# Designing a minibinder for FlgN, one round at a time

Target, the flagellar protein FlgN from Bdellovibrionota (possibly one domain of it): MMNETTPSEILSLLQTKNRCLDRLMDSTQAFLSAPLETLIMGDEGSETPLTLYENERTSVIQTLEMHDRRIHTLISNIGSTKKTPEFMESVKAELLQNERLITAVFNADDIVFSRIRDAQAQIAKLLQENRKSGDLLSKFKSGAGGTGEGMDKTL

Starting binder, a 68-residue minibinder: MDEEEIKALKKRFRKMSKKILKLLDEALKNASDDDDVVDDELFDKIFKLDFPFFPPFFKFLKDRSKEL

Folding the sequences together gives this model.
């Protein structure tokens, strides 16, 4: 015989789910607060802000899915006498918070991807500028050796 | 995921959230004077909706993670 579900067990899981979404939002703020130039190209031997964010996002998603499966199971086993107005008021409070947090996650996701695109664009500009500087240095070194040309083709 | 799919998910989520909150308010209103419990049918409707079990939201997060 299955143990009967208690209202407090369901509420605890709903609250934990909301805390997991808060965790994701905290990680999102940390990512967005990092300097643009370091987001995806960190120091050797340390994780980038993007990698830290990716790892936390994966952990939160796995936790949320596990909790949703368990909440569904517990709700299926709750007895009718436990479906009190007091319990449902508490559920309403958690669902209102859940709606607010999921909305925040949707909106933050747009900002995260916009920021990643900005970081990628900055890296592309730096790589292009390095190629131009390398070309000029090559022409300068060749010209100092007597070639006399300052252009890529005409060195 | 393209922007149209994300916009559709946001809209679907808002619509579902409003429906759930309306059902919650209905269940609480109907229970307060007559019974110590909310109606089983209204309870079942609330928890048969995808919210807070919004599987498209989890798929969204996973698919976007692959783009990182």
């Amino acid at each position: 015989m299955m143990n009967e579900t208690t209202p407090s067990e369901i509420l605890s899981l709903l609250q934990t789910k909301n805390r997991c979404l808060d965790r994701l939002m905290d990680s999102t703020q940390a990512f967005l607060s990092a300097p643009l130039e370091t987001l995806i190209m960190g120091d050797e031997g340390s994780e980038t802000p993007l990698t830290l964010y990716e790892n936390e996002r994966t952990s939160v998603i796995q936790t949320l899915e596990m909790h949703d499966r368990r909440i569904h199971t517990l709700i299926s086993n709750i007895g009718s006498t436990k479906k009190t107005p007091e319990f449902m008021e508490s559920v309403k409070a958690e669902l209102l918070q859940n709606e607010r947090l999921i909305t925040a996650v949707f909106n933050a996701d747009d900002i995260v991807f916009s920021r990643i695109r900005d970081a990628q664009a900055q890296i592309a500009k730096l790589l292009q500028e390095n190629r131009k500087s390398g070309d000029l240095l090559s022409k300068f070194k060749s010209g100092a050796g007597g070639t006399g040309e300052g252009m890529d083709k005409t060195l | 995921m393209d922007e149209e799919e994300i916009k559709a998910l946001k809209k679907r989520f808002r619509k579902m959230s409003k429906k759930i909150l309306k059902l919650l308010d209905e269940a609480l209103k109907n229970a307060s004077d007559d019974d110590d419990v909310v109606d089983d049918e209204l309870f079942d409707k609330i928890f048969k909706l995808d919210f807070p079990f919004f599987p498209p939201f989890f798929k969204f997060l996973k698919d976007r993670s692959k783009e990182l």

FlgN is known as a chaperone for flagellar export. The site on it is mostly helical. Greasy residues such as the target's I61, I75, M88, L95, I102, F106 and F113 line it, with charged ones such as E65, D68, K83 and D109 among them. The binder meets it with two helices and the loop between them.

Nothing here was measured: a model generated the complexes, and binding effects were predicted by scoring those interfaces. Each round applies its edits to the parent sequence, meaning the best design so far.

## Round 1: F13→Q, L61→R, E67→R

In the parent sequence, F13 on helix 1 sits against the target's E99, I102 and F106. On helix 2, L61 covers I61 and its backbone hydrogen-bonds to R57, while E67 lies on F113.

With these edits, the binder is predicted to bind the target more weakly, so the parent sequence stays. Q13 keeps only F106, R61 and R67 hold nothing steadily, and the pose shifts. The likely reason is lost greasy contact, though the three edits can't be separated.

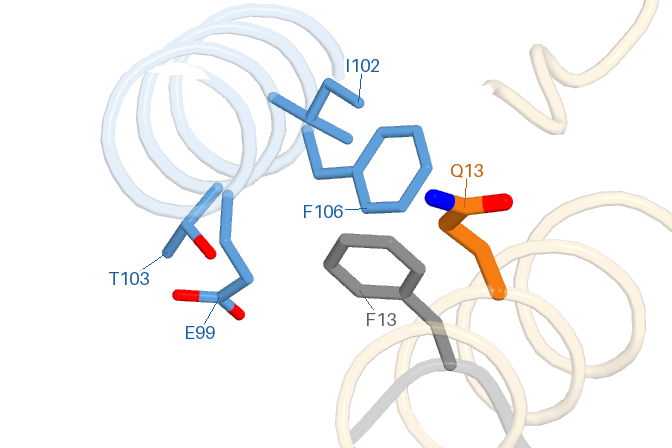
F13→Q in close-up, with the old side chain gray, the new one orange, and the target's E99, I102, T103 and F106 blue. In every panel, a dashed line is a polar contact in that particular model; the description keeps to bonds found in a majority of the models.

## Round 2: F13→E, F57→R, L68→E

F13 is edited again, now alongside F57, which nestles among the target's L21, I102, V105 and F106, and L68, near the binder's end, which touches E54 and F113.

Given these edits, the binder will likely bind the target worse, and they are dropped. E13 keeps F106 alone and E68 loses its contacts. R57 finds a salt bridge with E65 as the pose shifts. That one charge pair probably doesn't repay the greasy contacts given up.

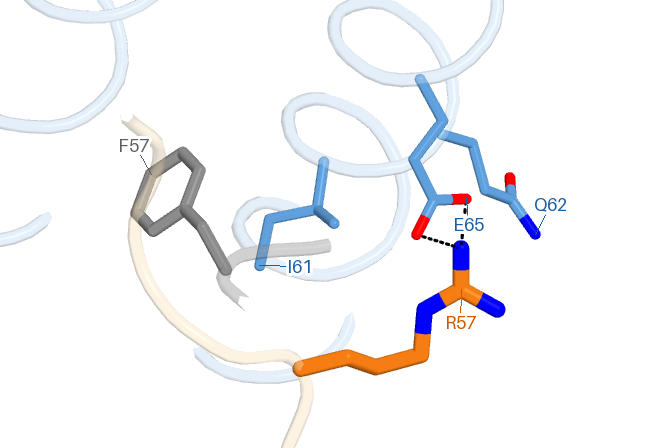
F57→R, with the old binder laid onto the new pose, near the target's I61, Q62 and E65.

## Round 3: L21→V, V37→D, F58→K

L21 on helix 1 reaches the target's L96. V37, in the loop, rests on T81 and K83. F58 on helix 2 covers L64, E65 and D68.

For this variant, binding to the target probably deteriorates, and the parent sequence stands. K58 gains a salt bridge with D68, but V21 and D37 make only faint contacts. Smaller or more polar side chains at those two positions may be the cost.

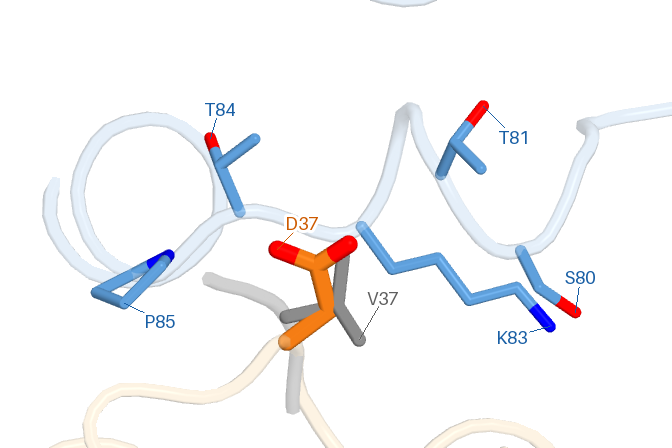
V37→D beside the target's S80, T81, K83, T84 and P85.

## Round 4: F13→M, E67→M, L68→H

Here F13 becomes another greasy residue, but a flexible one without a ring. E67 and L68 start from their contacts with F113, and L68 also touches E54.

The trio is worth a look, because it is predicted to impair binding to the target; none of it is kept. M13 holds F106 but not E99 or I102, M67 only grazes I116 and Q120, and H68 has no steady contact. Lost contact with F113 may contribute.

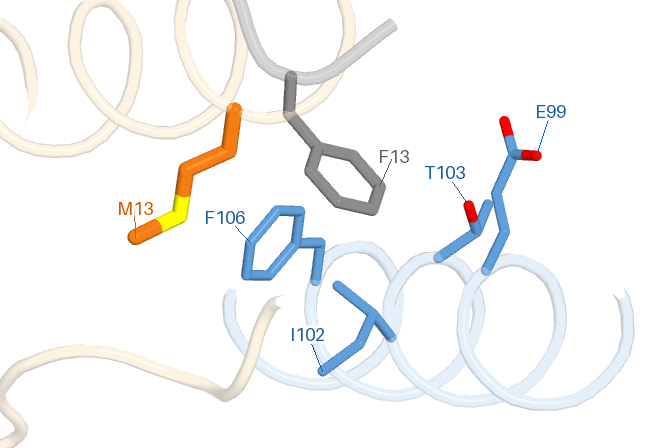
F13→M beside the target's E99, I102, T103 and F106.

## Round 5: K10→R, F58→R

K10 on helix 1 lies on the target's F106 and forms a salt bridge with D110. F58 still covers L64, E65 and D68.

Following these edits, this binder is expected to bind the target more strongly, and both carry forward into the new parent sequence. R10 keeps its old contacts and adds a hydrogen bond to N107. R58 stays on L64 and E65 and gains a salt bridge with D68. The added polar and charged contacts plausibly help, though the edits weren't tried apart.

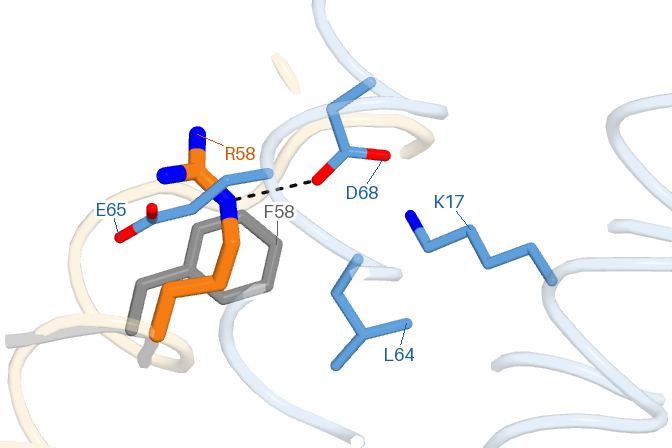
F58→R beside the target's K17, L64, E65 and D68.

## Round 6: F13→M, L28→Q

F13→M returns, this time with an edit at L28, which sits on helix 1 against the target's P85, M88 and E89.

If the binder is given this pair, it will likely bind the target worse, so the parent sequence stays. M13 keeps I102 and F106 but loses E99, while Q28 barely reaches E89. A polar side chain probably suits the greasy patch around P85 and M88 poorly.

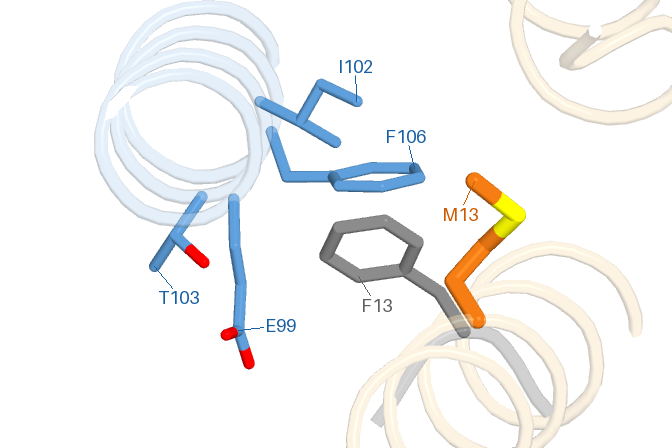
F13→M, in the new parent sequence, beside the target's E99, I102, T103 and F106.

## Round 7: F51→R, F53→Y

Both positions are on helix 2. F51 touches the target's L95 and E99, and F53 touches D68, I71 and H72.

For this variant, binding to the target probably persists about unchanged, so the parent sequence is retained. R51 moves to H72 and Y53 to I102. F54 picks up K17 and I102, while salt bridges from R10 to D110 and from D44 to K83 disappear. Gains and losses may roughly cancel.

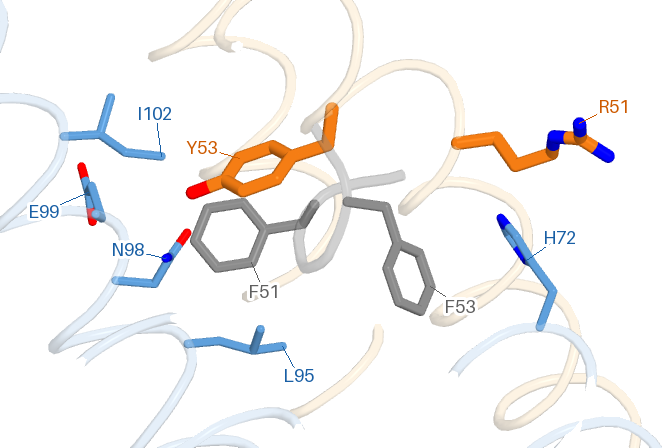
F51→R and F53→Y, with the old binder laid onto the new pose, near the target's H72, L95, N98, E99 and I102.

## Round 8: F57→I, R58→N, L61→W

F57 lies among the target's L21, I102, V105 and F106. Next to it, R58 pairs with D68, and L61 covers I61.

The combination is worth examining, because it is predicted to impair binding to the target. The parent sequence remains. W61 spreads over L21, I61, L64, I102 and V105, but I57 touches nothing steadily, and N58 has only a hydrogen bond to D68 where there was a salt bridge. One large ring may not make up for the other losses.

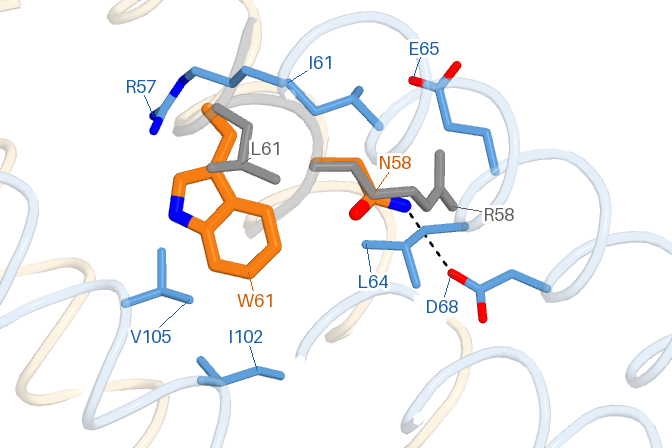
R58→N and L61→W beside the target's R57, I61, L64, E65, D68, I102 and V105.

## Round 9: D36→L, P52→L, L61→H

D36 in the loop only grazes the target's T84 and P85. P52 offers a backbone hydrogen bond to K17, and L61 has its backbone bond to R57 and its contact with I61.

Following these edits, the binder is modelled as binding the target more weakly, and they are set aside. H61 keeps the old contacts and adds a side-chain hydrogen bond to R57, but L52 loses K17 and F51 loses L95 and E99. The contacts don't single out a cause.

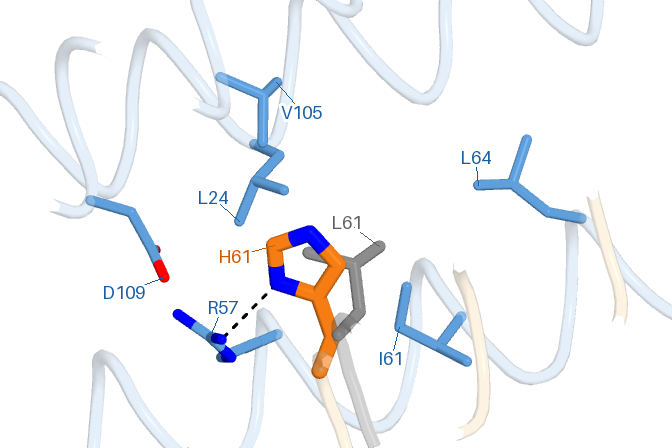
L61→H beside the target's L24, R57, I61, L64, V105 and D109.

## Round 10: V37→Y, F51→I, L68→P

V37 rests on the target's T81 and K83, F51 on L95 and E99, and L68 on L50, Y53, E54 and F113.

If the binder is given these edits, it will likely bind the target worse; the parent sequence stands. Y37 touches T81 and T84, but I51 and P68 end up without steady contacts, and the pose shifts. Less greasy surface at those two positions is a reasonable suspect.

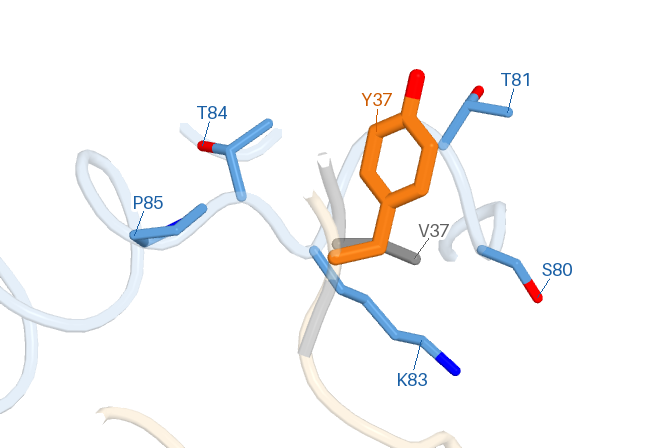
V37→Y beside the target's S80, T81, K83, T84 and P85.

## Round 11: F43→D, D44→E, S65→Y

F43, on helix 2, fills a pocket formed by the target's I75, I78, K83, F87 and M88. Its neighbor D44 pairs with K83, and S65 hydrogen-bonds to R57.

For this variant, binding to the target probably deteriorates badly, and nothing is kept. The model doesn't settle on a reliable placement, so new contacts can't be read. A negative charge in place of a ring in a mostly greasy pocket is the likeliest problem.

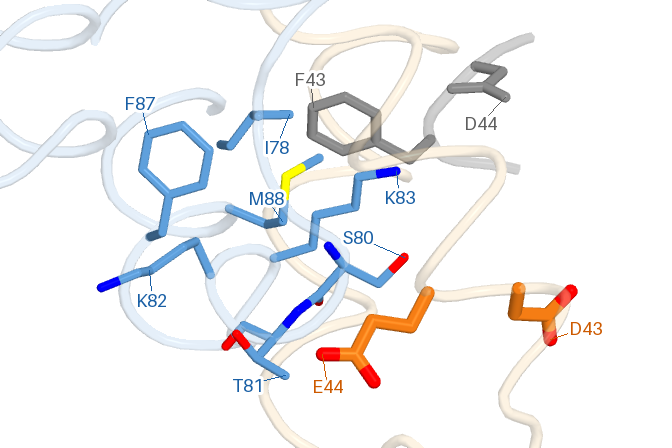
F43→D and D44→E, with the variant laid onto the earlier design's pose, near the target's I78, S80, T81, K82, K83, F87 and M88.

## Round 12: A31→D, V38→N, R58→A

A31 on helix 1 grazes the target's P85. V38 in the loop covers K83 and M88 and shares a backbone-to-backbone hydrogen bond with K83. R58 has its salt bridge with D68.

This set is worth a look, because it is predicted to impair binding to the target severely. The parent sequence stays. D31 and N38 have no steady contacts, and A58 just brushes I61 and E65. Losing both the greasy contact at 38 and the charge pair at 58 probably hurts.

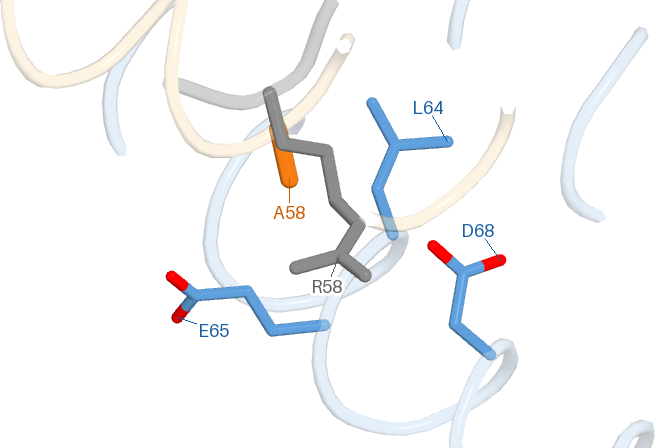
R58→A beside the target's L64, E65 and D68.

## Round 13: L21→M, V38→I, D50→V

L21 touches the target's L96, and V38 holds K83 and M88 as before. D50 on helix 2 has no steady contact.

Following these edits, this binder is predicted to bind the target more strongly, and all three join the parent sequence. M21 reaches L95 as well as L96, I38 keeps its backbone bond and adds P85, and V50 lightly touches L95. Slightly larger greasy side chains at 21 and 38 plausibly help, but the shares are unknown.

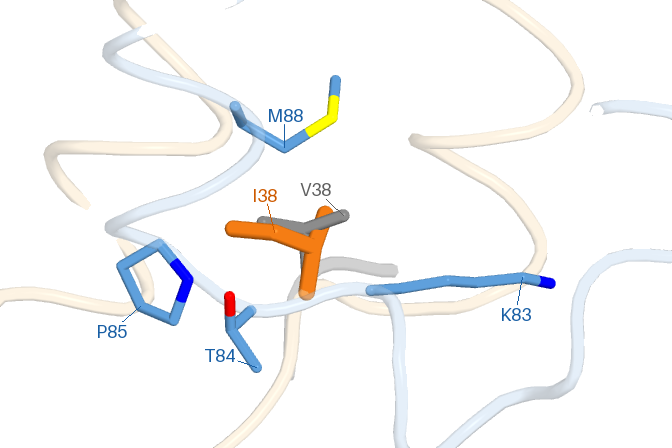
V38→I beside the target's K83, T84, P85 and M88.

## Round 14: L9→V, F43→K, F60→Y

L9 on helix 1 lies on the target's F106. F43 is in its pocket by I75, I78, K83, F87 and M88, and F60 on helix 2 touches F106 and D109.

If the binder is given these edits, it will likely bind the target far worse, so they go no further. Y60 adds a hydrogen bond to D109, but V9 loses F106, and K43 is left near K83 alone. Two positive charges close together are a probable penalty.

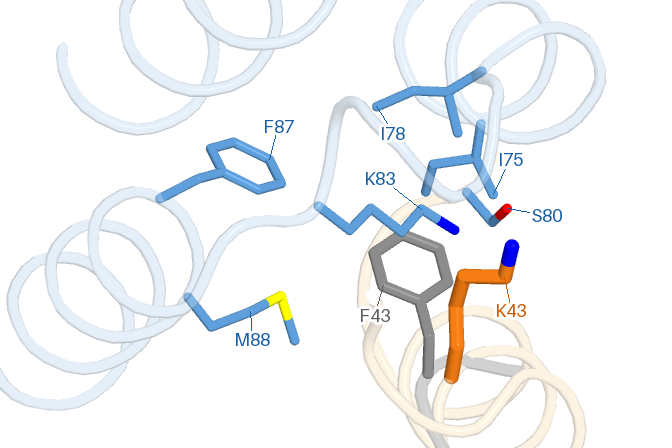
F43→K beside the target's I75, I78, S80, K83, F87 and M88.

## Round 15: L28→M, I46→E

L28 sits on the target's P85, M88 and E89, and I46, on helix 2, also meets M88.

For this variant, binding to the target probably deteriorates sharply, and the parent sequence holds. M28 only brushes K92, E46 touches nothing steadily, and I38 loses its backbone bond to K83. A charged side chain is likely a poor partner for M88.

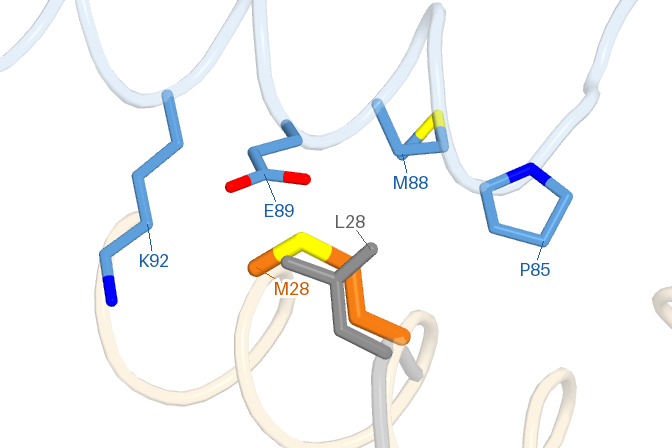
L28→M beside the target's P85, M88, E89 and K92.

## Round 16: F51→Y, K62→L, R64→F

F51 now lies on the target's I71, H72 and I75. K62 covers I61, and R64 touches F113 and forms a salt bridge with D109.

The trio is worth studying, because it is predicted to impair binding to the target by a wide margin; it is discarded. Y51 keeps only H72, and L62 barely meets I61. F64 gains R57 and V112 and keeps F113, but can't replace the charge pair with D109, which may matter most.

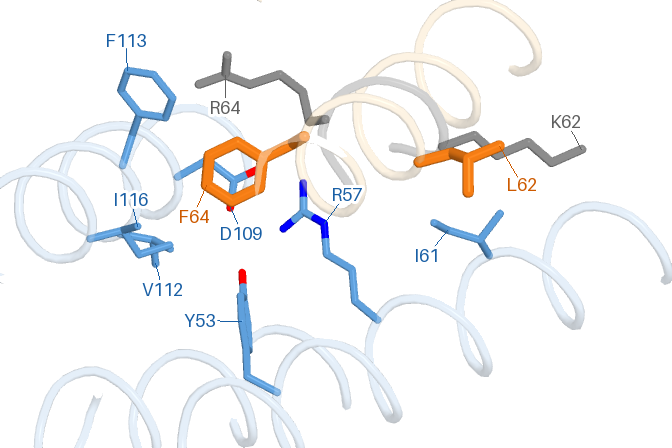
K62→L and R64→F beside the target's Y53, R57, I61, D109, V112, F113 and I116.

## Round 17: I20→F, E67→V

I20 on helix 1 grazes the target's L95, and E67 rests on F113.

Following these edits, the binder is expected to bind the target more weakly, and the parent sequence is unchanged. F20 meets L95 more firmly and V67 stays on F113, so the edited positions don't explain the result. Elsewhere, S17 loses its hydrogen bond to E99 and V37 its contact with K83.

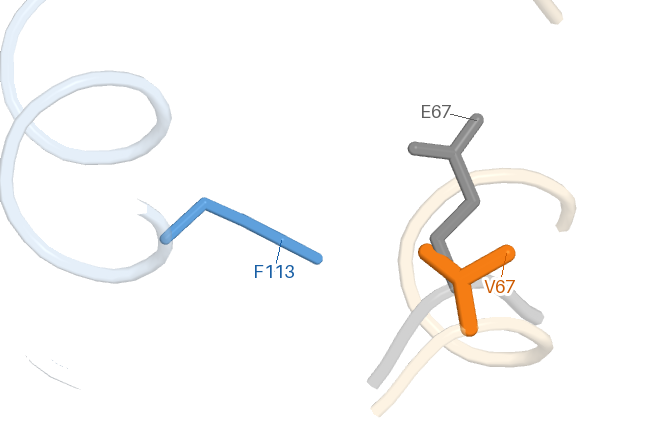
E67→V beside the target's F113.

## The final design

The overall best is the design from round 13, with K10→R, L21→M, V38→I, D50→V and F58→R. It is predicted to bind far better than the start.

Final binder: MDEEEIKALRKRFRKMSKKIMKLLDEALKNASDDDDVIDDELFDKIFKLVFPFFPPFRKFLKDRSKEL

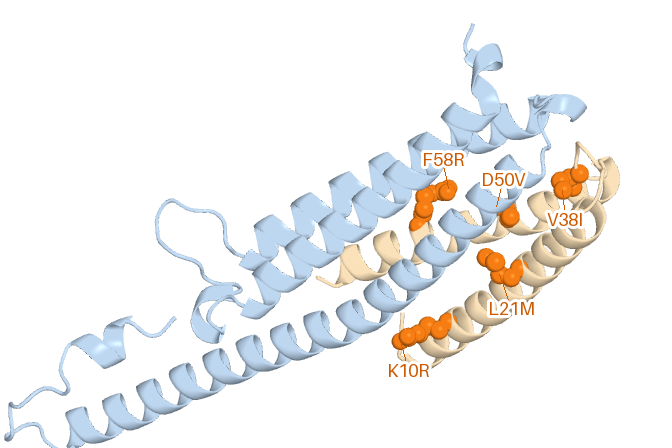
The whole final complex, with the target pale blue, the binder pale orange, and the side chains that differ from the start shown as orange spheres.

## What this target wants from a binder

The predictions favor a greasy core with charges placed around it. F43 belongs in the pocket by the target's I75, I78, F87 and M88; both charged replacements came with steep predicted losses. F13 and F57 cover the stretch around I102 and F106, and every replacement tried there fared worse, always in company with other edits. L28 and I46 appear to suit the surface around M88, and I38 adds P85 while keeping its backbone bond to K83.

Charge seems to pay where it meets its opposite. R58 faces D68, R64 faces D109, and R10 bonds to N107 beside F106. Still, K58 also paired with D68 in a losing set, so a salt bridge alone is no guarantee.

The predictions advise against polar or charged side chains in the greasy pockets, and against positive charge close to K83. They also give little reason to alter L61, E67 or L68, where each edit tried belonged to a weaker set. Position 51 is less clear: arginine there, alongside F53→Y, left the prediction about level, while isoleucine and tyrosine appeared in losing sets. Since nearly every round mixed edits, these are leads to test one at a time.